# A nanobody against ribonuclease Z

Target, ribonuclease Z: MNKILLQFLGSGDAFGSGNRLQSCIYVKTDSHKFLIDCGATSMVGLSQHQVQANEIENILISNLHGDHFGGVPYFIIDAQLNQKRKSPLMIAGPEGITESFHKLMEATFPGSSKIKTSFTLEIKEMEIGARYRFGDVDVLPWPVIHAPGDPHHALRIECGGKVIAYTGDTEWTENLIPFAALSDLLIIESYFYQKTVRYHLDFKTIEANAAHLQTKKLVLNHMSADMLRNLDGIAFEYSEDGRIFEL

Starting nanobody, numbered sequentially along the chain: QVQLQESGGGLVQPGGSLRLSCAASGDTLKNYVAGWYRQAPGHQRELVAVKYTDDSTVYTESVKGRFTISRDNARKMVYLQMNSLKPEDTAVYYCNAIEFPPPRSRNGGYSYWGQGTQVTVSS

This is the structural model for those sequences.
């Protein structure tokens, strides 16, 4: 069986809208297990769905906001103290992730930034436009439009013969058209239903442009309370905590 | 920063060949993902081929083995060689370029499109 399992462990925004956990997506192939984003609630999501944290080989981060990155210190401390992890871990994300990781570790667990872990821990800064290979998972960070000064990127991920395109946070940009092209799954931010704001996508903008997004399956994600109130009658699929997609 | 102009379209019989050219001006192409898209009347614009900055390529299934994307960075050209053309290949063909990596001053990087060139395949 060469299917790829993708499970939302957290599908919500930064604010607990709809009682949803923050961004964290579990991906399992025959040979690899990784996360896309690791928001502050991610250890709860892993526990609720019985995903073994020590089996996660890579954590791919789309931006350094707490609802995408803020769970990493808890993942590391759990690995070190609770799980007594021995297997290597790679955390990869936008430029600046190394400095932000150390600051966040120290702020959440004072003194922890200096701990020599019981396992190999590598923090990798990924440049937009360069391809990175982690095992048999290929990652291409892609330019999108989010708040200036906040390191961010979309992720085009190839694994198991499938393409997963994850936008992270962005407003509409025509760069999403080639980004989504020939993907098996596009996970796209749909923050508001109809309200256009800088640095975030709204559903009506997605709906108007959906015909240009050449993907086998489009899934709405990262929805505010406003978007969640407007899900009735929508002909689009959307994420939910625990929801599974097979590719 | 980059301007794109397609040429080489026209009328061709089924089984024929055409070579589309996309001339870039205002910037070099070496730091761009280049692509060809097409749009038939009443249909959405669809991807035909992409050539990434590492020269890897992706083709939509319906054109694999018949079409070849290439580029010449020194001449600032992107090409689409179209062989074994079929009536369903009839469309306006657009050249696309996306900054890869974008300059740091441009959040998200810009995507640029040409004006299109008509390809008509009819008996």

All structures and binding outcomes here are predicted from models of the complex, not measured.

## CDR3 around position 109

The first variant, G109F, is predicted to be damaging compared with the starting design, our baseline. Gly109 in the binder's CDR3 makes a backbone hydrogen bond to target Asn175. With phenylalanine there, no reliable pose emerges, so contacts cannot explain the loss.

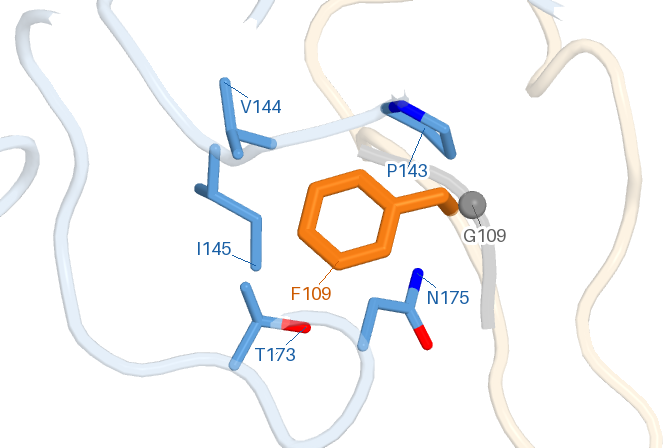
G109F overlaid on the baseline pose near target Pro143, Val144, Ile145, Thr173 and Asn175, with the old side chain gray, the new one orange and target residues blue. Here and below, any dashes link polar atoms that lie close in one sampled model; only those that persist from model to model count as bonds in the text.

Combining T53D, P103S and G109F also ranks lower. In the baseline, binder Thr53 in CDR2 only grazes target Gly129, and Pro103 in CDR3 has no stable partner. The pose is again uncertain, and no single substitution can be blamed.

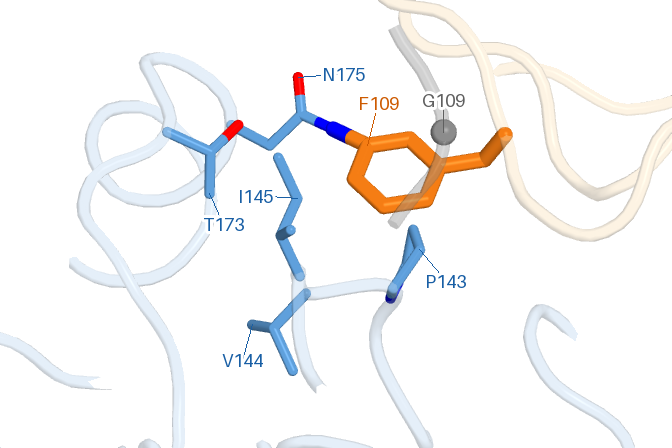
G109F beside target Pro143, Val144, Ile145, Thr173 and Asn175.

Together, P103S, G108R and G109F are predicted to boost binding greatly. The binder shifts, and its Phe109 rests against target Pro143, Val144, Ile145, Thr173 and Asn175, a partly nonpolar patch that suits an aromatic ring. Position 108 gives up its backbone hydrogen bond to target Val144, and neither Arg108 nor Ser103 finds a lasting contact.

In CDR2, binder Tyr52 and Thr53 gain hydrogen bonds to the backbones of target Pro178 and Gly129, respectively, while some packing by binder Gln44, Leu47 and Phe100 is lost. Since G109F alone ranks lower, the ring probably depends on the loop around it, and the credit belongs to the combination. This variant becomes the baseline.

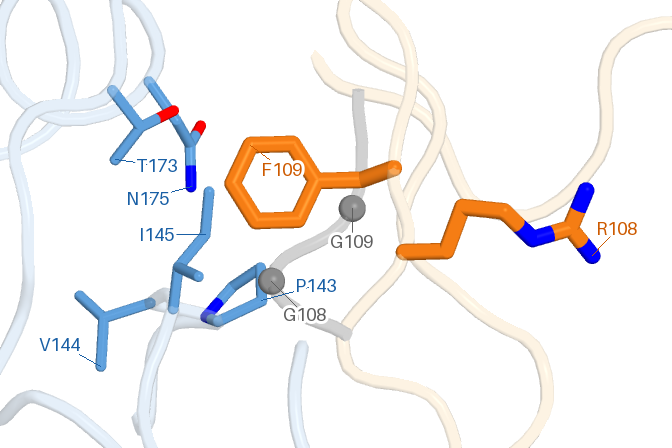
G109F and G108R, with target Pro143, Val144, Ile145, Thr173 and Asn175.

## Tyr52 and the end of CDR3

With Y52F and S111R, computed binding goes down sharply. Binder Phe52 still lies against target Leu140 and Trp142 and adds Arg156, but it lacks tyrosine's hydroxyl, and the bond to the Pro178 backbone disappears. Binder Arg111 reaches target Glu174, where serine had no steady contact. The missing hydrogen bond is a plausible cause, although the paired substitutions leave that open.

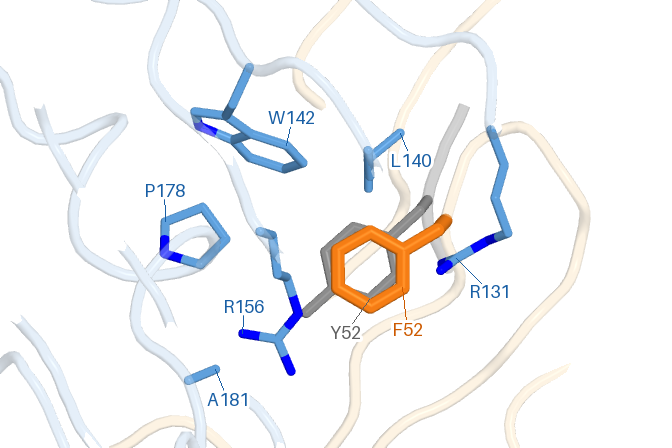
Y52F among target Leu140, Trp142, Arg156 and Pro178.

The CDR3 pair N107S and Y110S is expected to help. Neither position holds a steady contact with the target before or after, so the interface offers no direct explanation. Smaller side chains may let the loop settle more easily. Both serines join the baseline.

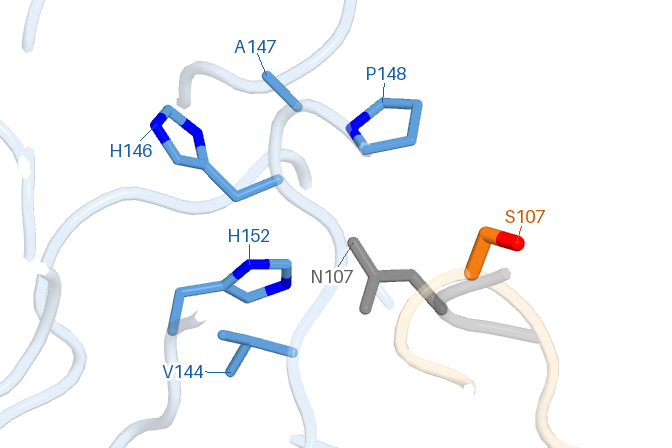
N107S near target Val144, His146 and His152.

## CDR2 and the middle of CDR3

T53D alone is predicted to be highly damaging. Binder Thr53 sits against target Gly129 and hydrogen-bonds to its backbone, whereas aspartate hardly reaches it. Binder Pro101 also loses its packing on target Pro143. Threonine offers a methyl group and a hydrogen-bond donor, and a charged carboxylate probably replaces neither.

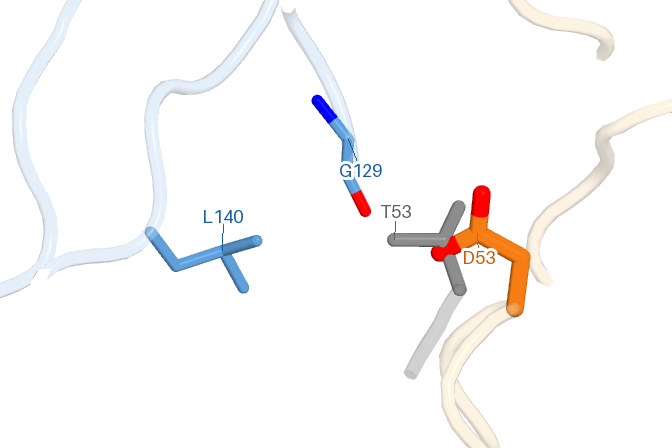
T53D beside target Gly129 and Leu140.

S105G, in CDR3, ranks far lower. Binder Ser105 has no persistent contact, and glycine merely brushes target Glu95, but nearby binder Ser103 loses its hydrogen bond to that glutamate. Glycine's flexibility may loosen the loop, which would make the effect indirect.

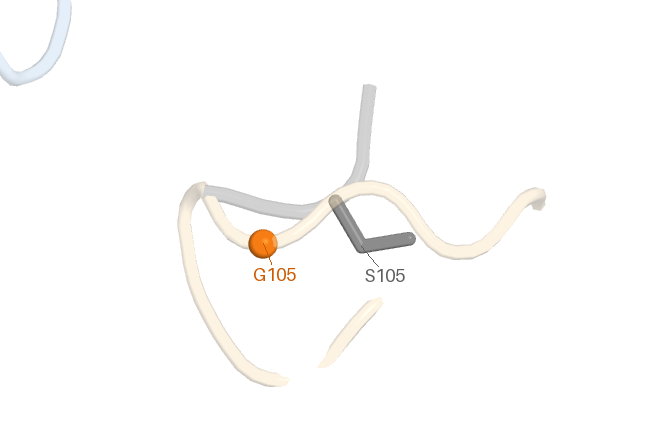
S105G, with no target residue close enough to be drawn.

Y52W is expected to hurt considerably. Like tyrosine, the binder's tryptophan packs against target Leu140, Trp142 and Arg156, but it makes no hydrogen bond to Pro178. Binder Val50, Thr53 and Pro101 lose packing too, suggesting that the larger ring disturbs the fit. As with Phe52, keeping an aromatic ring appears insufficient.

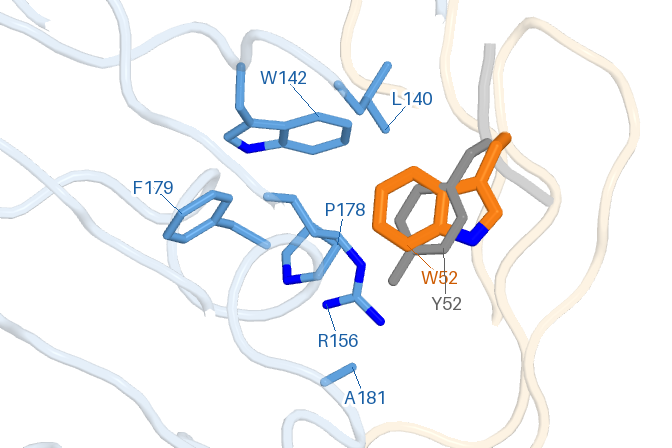
Y52W among target Leu140, Trp142, Arg156 and Pro178.

Computed binding falls steeply with D54Q. Binder Asp54 lies against target Arg131 and forms a salt bridge with it. Neutral glutamine keeps no stable contact, and neighboring Thr53 loses its packing on target Gly129. The charge pair likely helps hold this CDR2 turn in place.

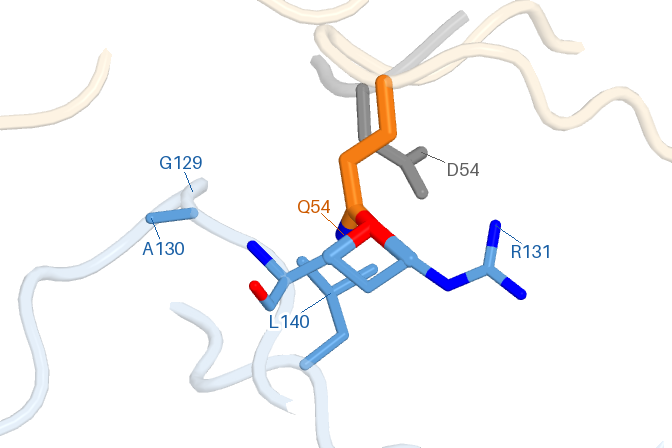
D54Q near target Gly129, Arg131 and Leu140.

Changing T53N, D54Q and S56Q together is predicted to diminish binding severely. The binder loses Thr53's hydrogen bond to target Gly129, along with Asp54's salt bridge and Ser56's hydrogen bond to target Arg131. The replacement amides make glancing contacts at most, so polarity alone seems a poor substitute for the right length and charge. A new bond from binder Thr60 to target Gln214 does not compensate.

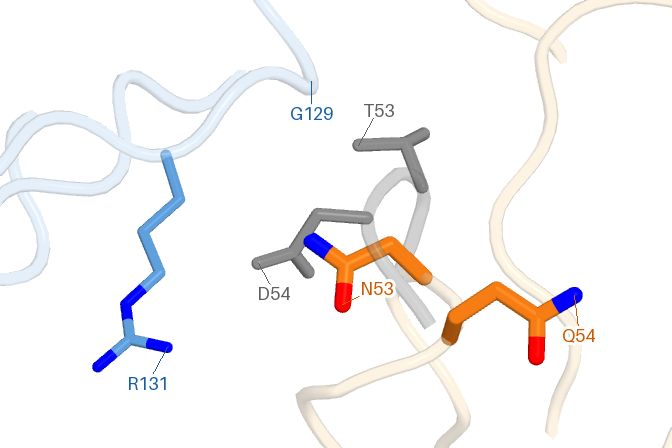
D54Q and T53N near target Gly129 and Arg131, with the old binder overlaid on the new pose.

Pairing T53D with S105G ranks much lower, as each does alone. Binder Asp53 has no steady hold on target Gly129, and Gly105 only skims target Glu95. The binder's Pro101 packing and Ser103 hydrogen bond go again, as does the bond from its Trp113 to target Glu174.

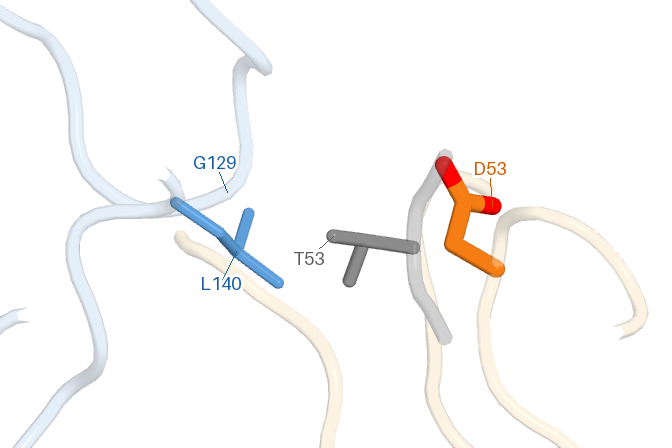
T53D with target Gly129 and Leu140.

Y52D with P101N is predicted to be very damaging. These remove the binder's aromatic ring from target Leu140, Trp142 and Arg156, and its proline from target Pro143. Aspartate seems ill suited to that largely nonpolar surface, but without a dependable pose the new contacts are unknown.

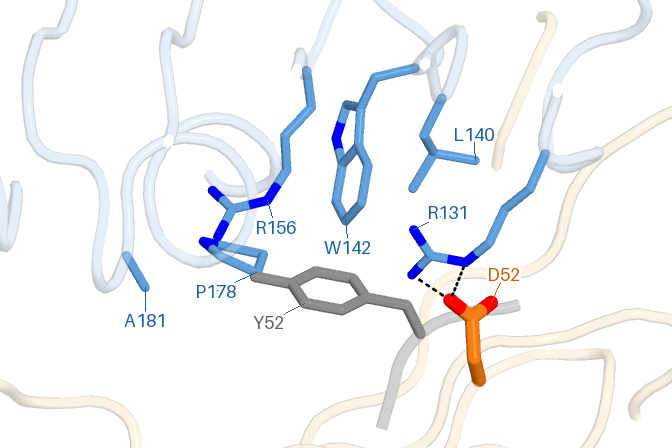
Y52D near target Leu140, Trp142, Arg156 and Pro178.

## The loops around target Ile128, Arg131 and Pro143

N31G, in CDR1, sends computed binding far down. Binder Asn31 hydrogen-bonds to the backbone of target Ile128, while glycine makes no lasting contact. The pose shifts, and binder Thr53 and Pro101 lose their packing, so Asn31 may help position the other loops.

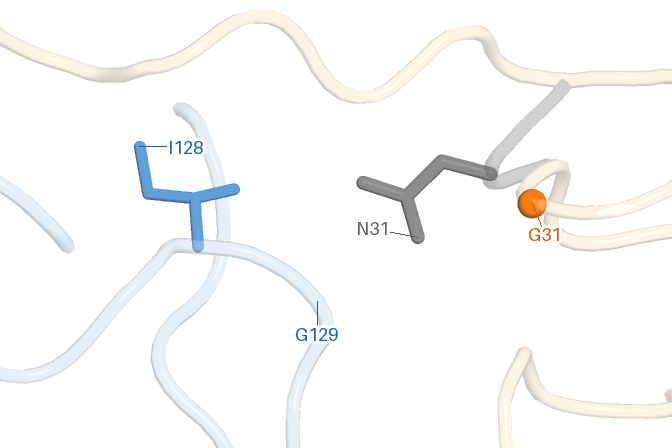
N31G beside target Ile128 and Gly129.

P101K is predicted to be advantageous. Binder Pro101 packs on target Pro143, whereas lysine has no steady partner. The gains lie elsewhere in CDR3: Arg108 now hydrogen-bonds to both the backbone and side chain of target His152, and Ser103 packs against target Glu95. Hydrogen bonds from binder Arg104 to Glu95 and from binder Trp113 to target Glu174 are lost. Removing the rigid proline may let the loop rearrange favorably, and Lys101 enters the baseline.

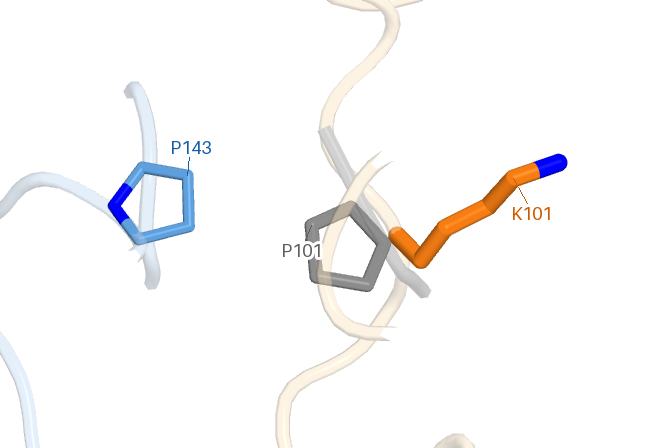
P101K beside target Pro143.

D54F is expected to hurt. The binder's phenylalanine packs against target Arg131 and Leu140 but cannot form the salt bridge. That packing may explain why the drop is smaller than with glutamine, though the baselines differ. Both results favor a negative charge here.

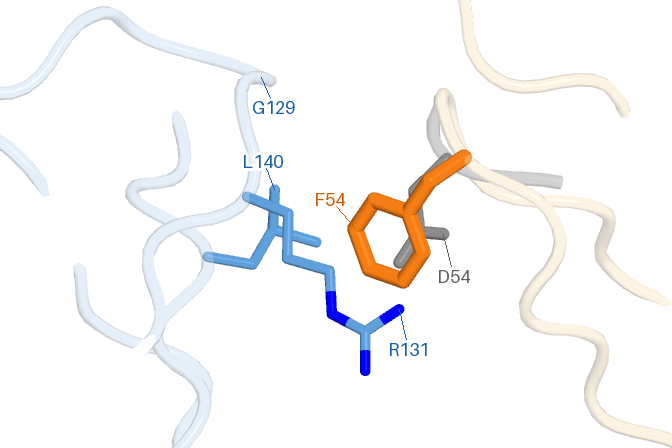
D54F near target Gly129, Arg131 and Leu140.

## What the target wants

The best design carries P101K, P103S, N107S, G108R, G109F and Y110S. It ranks far above the start, and its interface is predicted with confidence.

Final nanobody: QVQLQESGGGLVQPGGSLRLSCAASGDTLKNYVAGWYRQAPGHQRELVAVKYTDDSTVYTESVKGRFTISRDNARKMVYLQMNSLKPEDTAVYYCNAIEFKPSRSRSRFSSYWGQGTQVTVSS

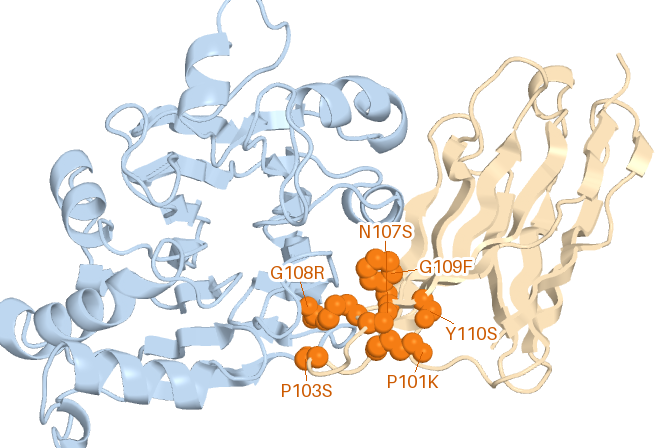
The final complex, with the target pale blue, the binder pale orange and side chains that differ from the start shown as orange spheres.

The predictions favor a binder that combines aromatic packing with well-placed polar contacts. In CDR2, they favor Tyr52, which covers target Leu140 and Trp142 while bonding to the Pro178 backbone; small, neutral Thr53 against target Gly129; and acidic Asp54 opposite target Arg131. In CDR1, the amide of Asn31 suits the backbone of target Ile128.

In CDR3, the favored arrangement places Phe109 on the target's Pro143 to Ile145 stretch and Arg108 at target His152, with lysine at 101 and serines at 103, 105, 107 and 110. Binder Phe100, never varied, also packs against target Trp142 and Pro143.

The modelled results argue against replacing Tyr52 even with another aromatic, putting aspartate at 53, removing the charge at 54, or introducing glycine at 31 or 105. They also caution against adding Phe109 by itself, since it is favored only alongside other changes to its loop.